# A nanobody against an acidic, partly nonpolar site on a DUF4440 protein

This site on a DUF4440 domain-containing protein from Rhodococcus mixes acidic side chains with nonpolar patches and a few arginines. A binder has to cover the nonpolar surface while leaving each nearby charge either paired or in water. The binder here is a 119-residue nanobody. All structures and binding effects are computed, not measured, and may be mistaken.

Target sequence: MTTPHELRPILDELMEFEPLFHRTRVAMSRDEFDAVVDPEFREIGASGARYTRDYVQSVVERRRLRGEVNDAAELGWRVDRPALSRIAPDTYLVTYRLAQAHRVTERSSIWRFTENRWSVLFHQGTVVESGLEA

Starting nanobody: ELQLVESGGGLVQAGGSLTVSCAASGDISRFFKTGWSRQAPGKERELVAEIRALDRTKYADTVKGRFTISRDNAKNTLYLQMNSLKPEDTAMYYCAAIRHKLYGTDEHWGQGTQVTVSG

Folding the sequences together gives this model.
């Protein structure tokens, strides 16, 4: 899938924020999370589990308190095939493939730009299995 | 590192026109916002005009209908056409290219070009 040239500045910004929650050296504090994550944010994990905003925040906070390595590059994760679609005024779907140590997933996030900042509305992962790729 | 160099400023009579240019050392079409701000002596810098991704433009109320922003992506150059100039348009005019971060902005600014409107 090819991102239109006009959308490349937006894709470039959003790919500095993805993989979601893993583009800062330490995991976000509650205040940092609340500044970036929409009040109605929700997530579907790669296994199909549904996660509320509060649950996701608690996971991010726990990672922070434990001092875990957070940055995707330091974890050796690789991002491939970033693509962007505009799905509504100031609202965008970004997709990419994420290779982690034990799995490859396809990722999607919905971002909105309003009041001179980005907010994430939704994230979903899907495990990529051998032989199922288009 | 992106560098921005403004040119085309000068002295002009009230009612006159002037075009200022901003030459970029890199691809300015890859920035979410590019635009012009100005600062008069003793005042804060204010936005004059900007082009946002998807070619949306925004103008300060004080310049609407008189100023036009444009961009030539092949030349990596941003322009501001200023018509019907007034003494209150006198200021240092700065070019900027902006990307957004999670908690702020990465801003690239030129050194400015002086526009002086007499009369």
């Amino acid at each position: 899938m090819t991102t239109p040239h006009e959308l490349r500045p937006i894709l470039d910004e959003l790919m500095e924020f993805e993989p979601l929650f893993h583009r800062t050296r330490v995991a976000m504090s509650r205040d940092e999370f609340d500044a970036v994550v929409d009040p109605e944010f929700r997530e579907i994990g790669a296994s199909g589990a549904r996660y509320t905003r509060d649950y996701v925040q608690s996971v991010v906070e726990r990672r922070r308190l434990r001092g875990e390595v957070n940055d995707a590059a330091e974890l050796g994760w690789r991002v491939d095939r970033p693509a962007l679609s505009r799905i509504a005024p100031d609202t965008y779907l970004v997709t990419y493939r994420l290779a982690q140590a034990h799995r490859v997933t396809e990722r999607s996030s919905i971002w909105r730009f309003t009041e001179n900042r980005w907010s994430v509305l939704f994230h979903q992962g899907t495990v990529v299995e051998s032989g199922l790729e288009a | 590192e992106l560098q921005l160099v403004e040119s085309g400023g000068g002295l002009v009579q009230a009612g006159g026109s002037l075009t200022v240019s901003c030459a970029a050392s890199g691809d300015i079409s890859r920035f979410f916002k590019t635009g012009w701000s100005r600062q008069a002596p003793g005042k804060e810098r204010e936005l004059v005009a900007e082009i946002r991704a998807l070619d949306r433009t925004k103008y300060a109320d004080t310049v609407k209908g008189r100023f036009t922003i444009s961009r030539d992506n092949a030349k990596n150059t941003l322009y501001l056409q200023m018509n019907s100039l007034k003494p209150e348009d006198t200021a240092m005019y700065y070019c900027a290219a902006i990307r957004h971060k999670l908690y702020g902005t990465d801003e690239h600014w030129g050194q400015g070009t002086q526009v002086t409107v007499s009369g």

Residues are numbered sequentially along each chain, without an antibody scheme. Each trial is compared with its parent, the best design up to that point.

## The helical face and its margins

Introducing Ser29→Leu/Lys101→Ile into the binder sharply lowers its predicted affinity. In the parent, Ser29 of CDR1 only grazes target His5 and Pro9, and Lys101 of CDR3 brushes target Phe17. The variant cannot be placed reliably, and such light contacts do not explain the loss. Neither change is kept.

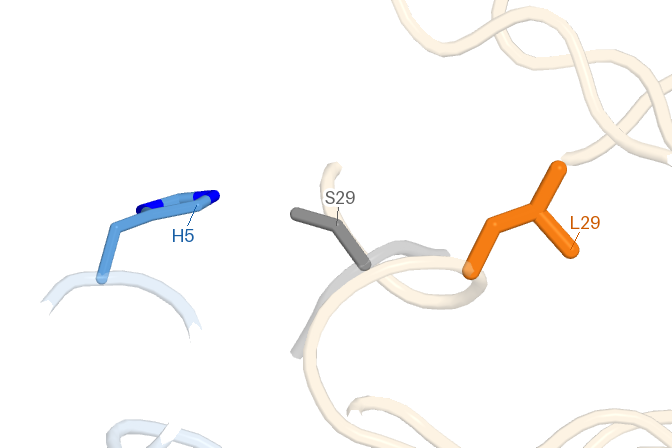
Ser29→Leu overlaid on the parent's pose near target His5, with the old side chain gray, the new one orange and the target blue. Only one of the repeated predictions is pictured each time, with dashes for its possible hydrogen bonds; only those that persist from model to model count as bonds in the text.

For Leu54→Gly, the prediction is greatly impaired binding. Leu54 in CDR2 rests against target Glu6 and Leu7, and no dependable complex emerges with glycine. Losing the side chain removes packing and may loosen the loop, costs that this parent apparently cannot absorb. The variant is set aside.

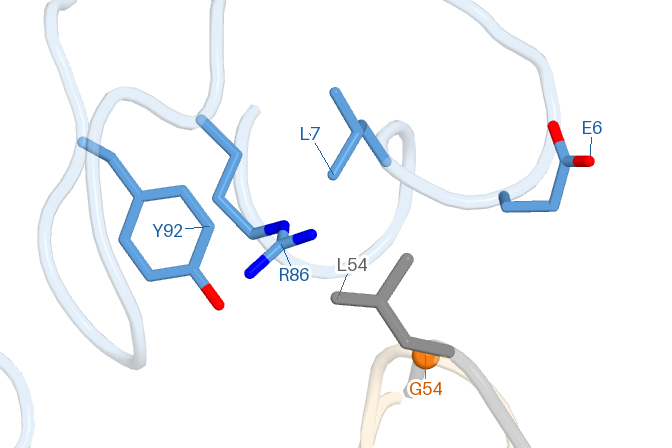
Leu54→Gly on the parent's pose, with target Glu6, Leu7, Arg86 and Tyr92.

Carrying Arg30→Leu, the binder is expected to interact far more weakly than the parent. Arg30 in CDR1 forms a salt bridge with target Asp12. Leucine cannot pair with a carboxylate, which may be why the variant has no well-defined binding position. Arg30 stays.

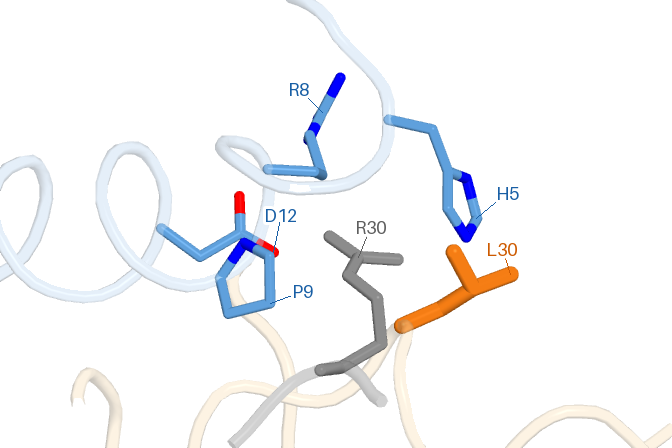
Arg30→Leu beside target His5, Arg8, Pro9 and Asp12.

## The CDR2 arginines and the nonpolar contacts

The double change Arg52→Tyr/Arg56→Tyr greatly weakens predicted affinity and is dropped. Both binder arginines form salt bridges with target Asp90, although Arg56 also lies near the like charge of target Arg86. The variant's placement is uncertain, plausibly because Asp90 loses both positive partners at once.

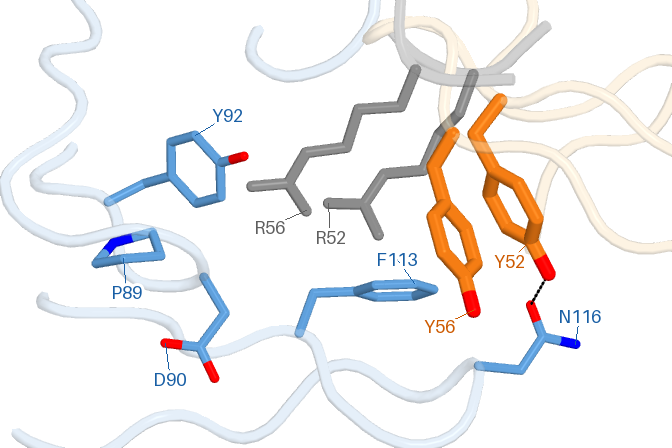
Arg52→Tyr/Arg56→Tyr with target Pro89, Asp90, Tyr92, Phe113 and Asn116.

When Leu102→Glu is modelled, the complex is strongly destabilized. Leu102 in CDR3 lies against target Phe17 and Val36, whereas the glutamate variant finds no convincing fit. Burying a carboxylate on a nonpolar patch of an already acidic surface is probably costly, and leucine is retained.

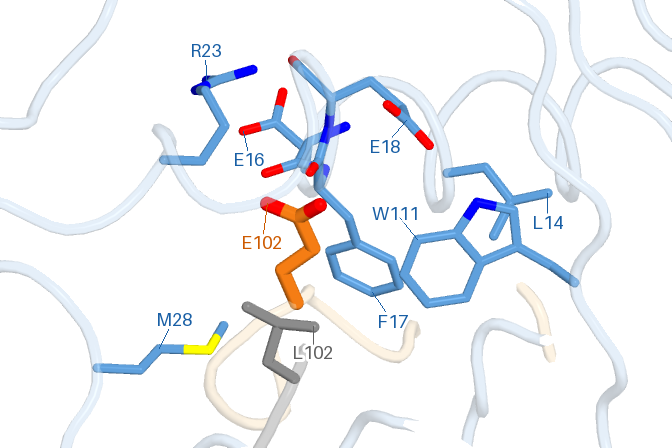
Leu102→Glu on the parent's pose, among target residues including Glu16, Phe17, Arg23 and Met28.

When Phe31→Leu is introduced into the parent, predicted binding declines steeply. Binder Phe31 makes only glancing contact with target Pro9, too little to explain why the variant lacks a reliable pose. The ring may help shape CDR1, and it remains in place.

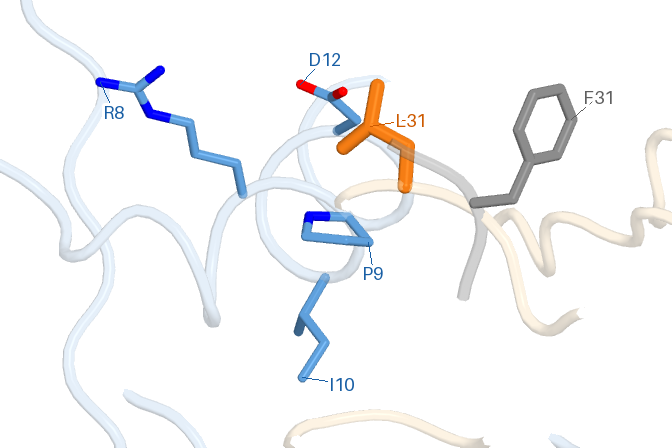
Phe31→Leu on the parent's pose, near target Arg8, Pro9, Ile10 and Asp12.

Introducing Arg52→Val/Tyr103→Gln lowers computed affinity by a wide margin. In the parent, Arg52 pairs with target Asp90, and Tyr103 lies across target Glu32 and Val36. The variant gives no trustworthy complex and is discarded. The missing charge, the missing ring or both could be responsible.

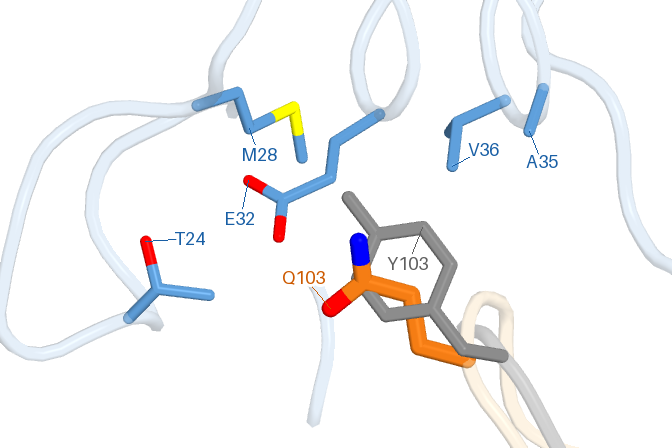
Tyr103→Gln on the parent's pose, with target Thr24, Met28, Glu32, Ala35 and Val36.

The modelled result for Phe31→Ile/Arg52→His is severely impaired binding, so the starting design remains the parent. The changes replace the binder's ring near target Pro9 and its arginine at target Asp90, and the new contacts cannot be assigned. Histidine is shorter than arginine and mostly neutral, making it a poor salt-bridge partner, but its effect cannot be separated from that of losing Phe31.

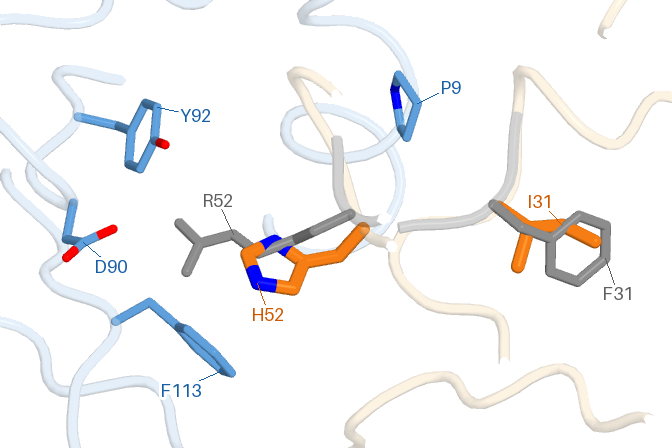
Phe31→Ile/Arg52→His with target Pro9, Asp90, Tyr92 and Phe113.

## CDR2 beside target Glu6 and Arg86

Carrying Leu54→Gly/Arg56→Ile, the binder forms a stronger predicted interaction than the parent does. Gly54 trades leucine's packing on target Glu6 and Leu7 for a backbone-to-backbone hydrogen bond with Glu6. Ile56 gives up the salt bridge to target Asp90, but it also removes the positive charge beside target Arg86, which it touches only lightly. Binder Arg52 gains a hydrogen bond to target Tyr92.

Because Leu54→Gly alone fares badly, Arg56→Ile makes the difference when glycine is present. Relief of charge repulsion may let the flexible loop settle against the target, although Ile56 is not tested alone. Both changes pass into the new parent.

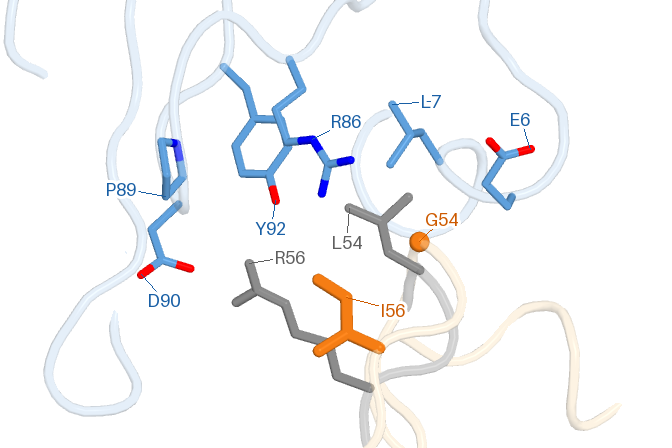
Leu54→Gly/Arg56→Ile with target Glu6, Leu7, Arg86, Asp90 and Tyr92.

## The ring side chains of CDR1 and CDR3

The change His100→Gln greatly weakens expected affinity. Binder His100 makes hydrogen bonds to target Glu13, including one through backbone, and packs against Glu13 and Phe113. With glutamine, the binding geometry is unresolved. An amide can form hydrogen bonds but probably cannot reproduce the ring's fit, and His100 is kept.

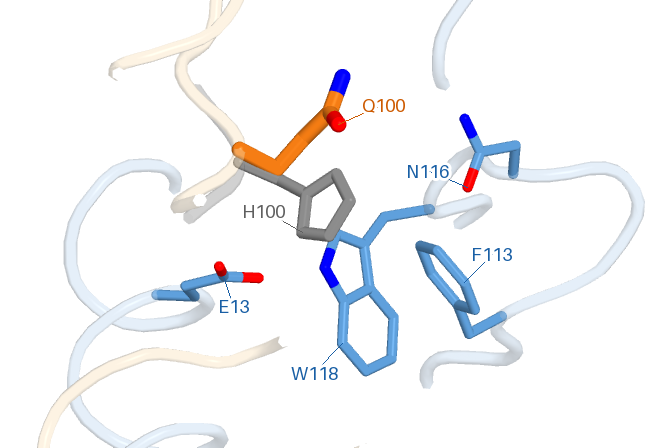
His100→Gln with target Glu13, Phe113, Asn116 and Trp118.

When Phe32→Leu/Lys101→Ser is modelled, the complex is much less stable. Binder Phe32 nestles against target Ile10, Glu13 and Phe113, while Lys101 only skims target Phe17. The variant has no clear docking position and is rejected. Leucine may underfill the space that the ring occupies, but a role for Lys101 cannot be excluded.

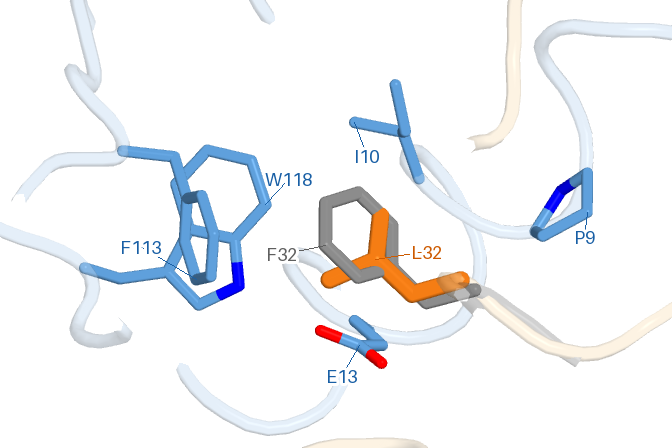
Phe32→Leu with target Pro9, Ile10, Glu13, Phe113 and Trp118.

When Arg30→Ile/Tyr103→His enters the parent, computed binding falls sharply. Ile30 merely grazes target Pro9 where arginine paired with Asp12, and His103 makes no lasting contact where tyrosine covered target Glu32 and Val36. Binder Leu102 also loses target Val36 and picks up Arg23, and binder Arg52 loses its hydrogen bond to Tyr92. These wider effects suggest that the whole binder shifts, and neither change is carried forward.

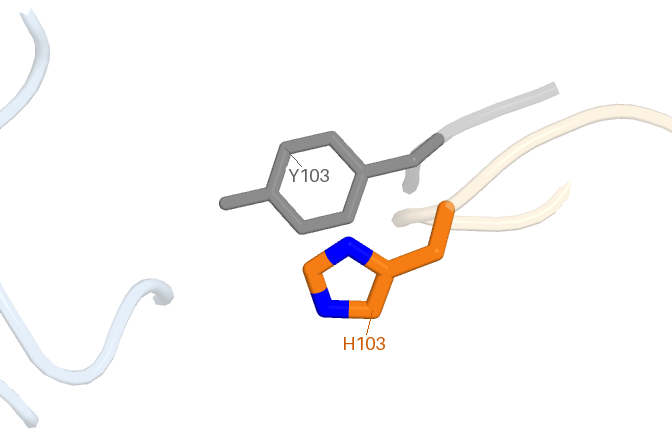
Tyr103→His, with the parent overlaid on the variant's pose.

Introducing Arg30→Asn/Phe32→Trp lowers predicted affinity drastically, leaving the parent unchanged. No reliable arrangement replaces the binder's salt bridge to target Asp12 and its packing on Ile10, Glu13 and Phe113. Tryptophan may be too bulky, but the earlier Arg30→Leu result suggests that losing the charge could be enough.

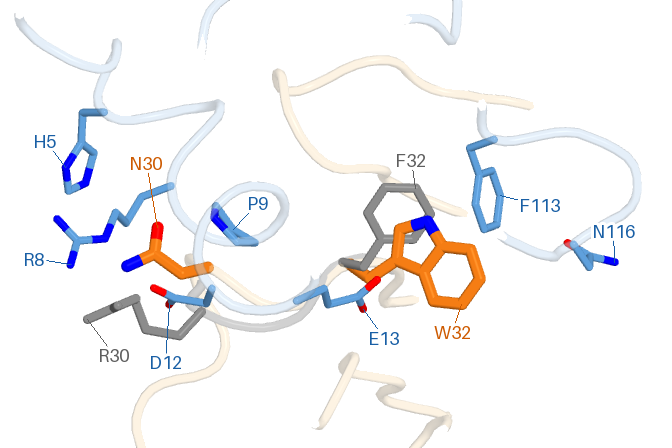
Arg30→Asn/Phe32→Trp on the parent's pose, near target Pro9, Asp12, Glu13 and Phe113.

## CDR3 around target Val36

For Tyr103→Phe, the prediction is improved binding. The binder's ring keeps its contacts with target Glu32 and Val36 and now also meets Met28. Only the hydroxyl is removed, so the less polar ring probably sits more comfortably on this largely nonpolar patch. This variant becomes the parent.

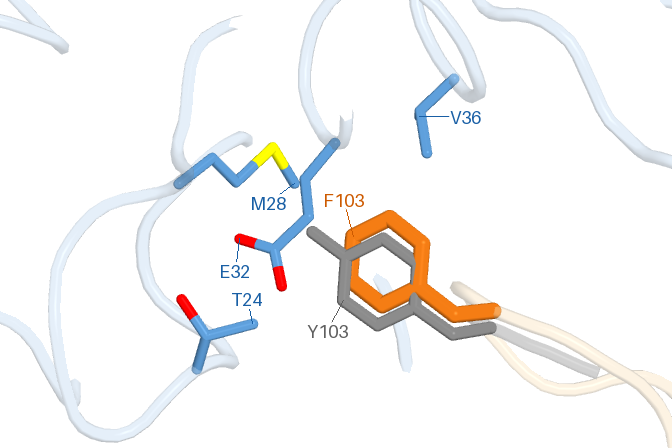
Tyr103→Phe with target Thr24, Met28, Glu32 and Val36.

Carrying Gly54→Ala/Leu102→Phe, the binder is predicted to hold the target far more weakly than the parent does. Ala54 preserves the backbone hydrogen bond to target Glu6. Phe102 retains leucine's contacts with target Phe17, Met28 and Val36 and adds Thr24. The contacts therefore do not account for the loss, although either larger side chain could introduce strain. Neither change is kept.

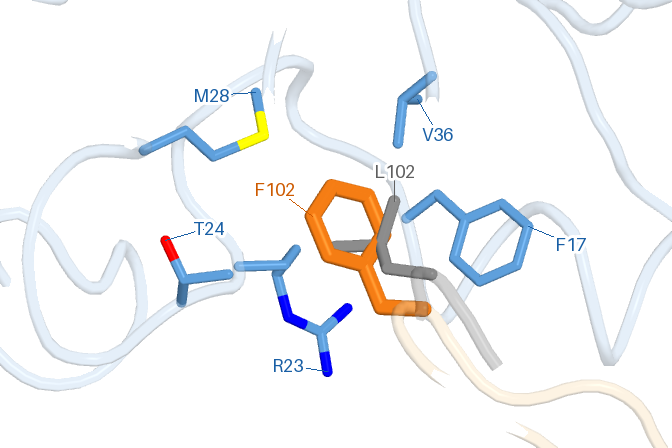
Leu102→Phe with target Phe17, Arg23, Thr24, Met28 and Val36.

## The interface as a whole

The best design carries Leu54→Gly/Arg56→Ile/Tyr103→Phe. It ranks far above the start, and its interface is predicted with moderate confidence.

Final nanobody: ELQLVESGGGLVQAGGSLTVSCAASGDISRFFKTGWSRQAPGKERELVAEIRAGDITKYADTVKGRFTISRDNAKNTLYLQMNSLKPEDTAMYYCAAIRHKLFGTDEHWGQGTQVTVSG

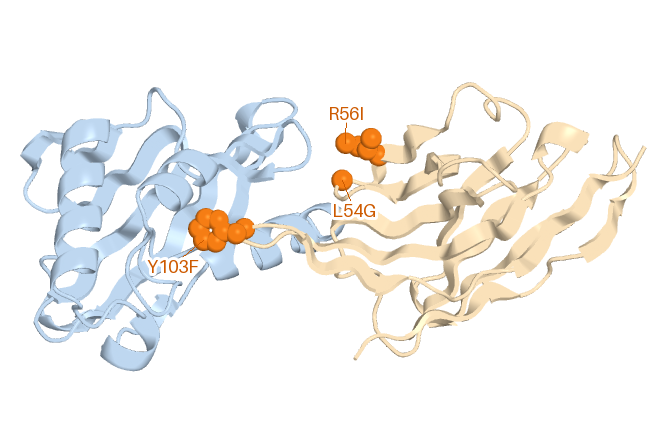
The final complex, with the target pale blue, the binder pale orange and the side chains that differ from the start as orange spheres.

The predictions favor a binder with rings at the center of the site: Phe32 against target Ile10, Glu13 and Phe113, and His100 both packing on Glu13 and hydrogen bonding to it. They favor arginines at binder positions 30 and 52, paired with target Asp12 and Asp90. In CDR2 they prefer Gly54, with its backbone bond to target Glu6, provided that uncharged Ile56 accompanies it. The target patch formed by Phe17, Met28 and Val36 is best served by the binder's nonpolar Leu102 and Phe103.

The predictions argue against leaving those target aspartates unpaired, placing a charge at binder position 102, or combining Gly54 with an arginine beside target Arg86. They also discourage enlarging positions 54 and 102 together, and they favor keeping binder Phe31, which appears to matter despite scarcely touching the target.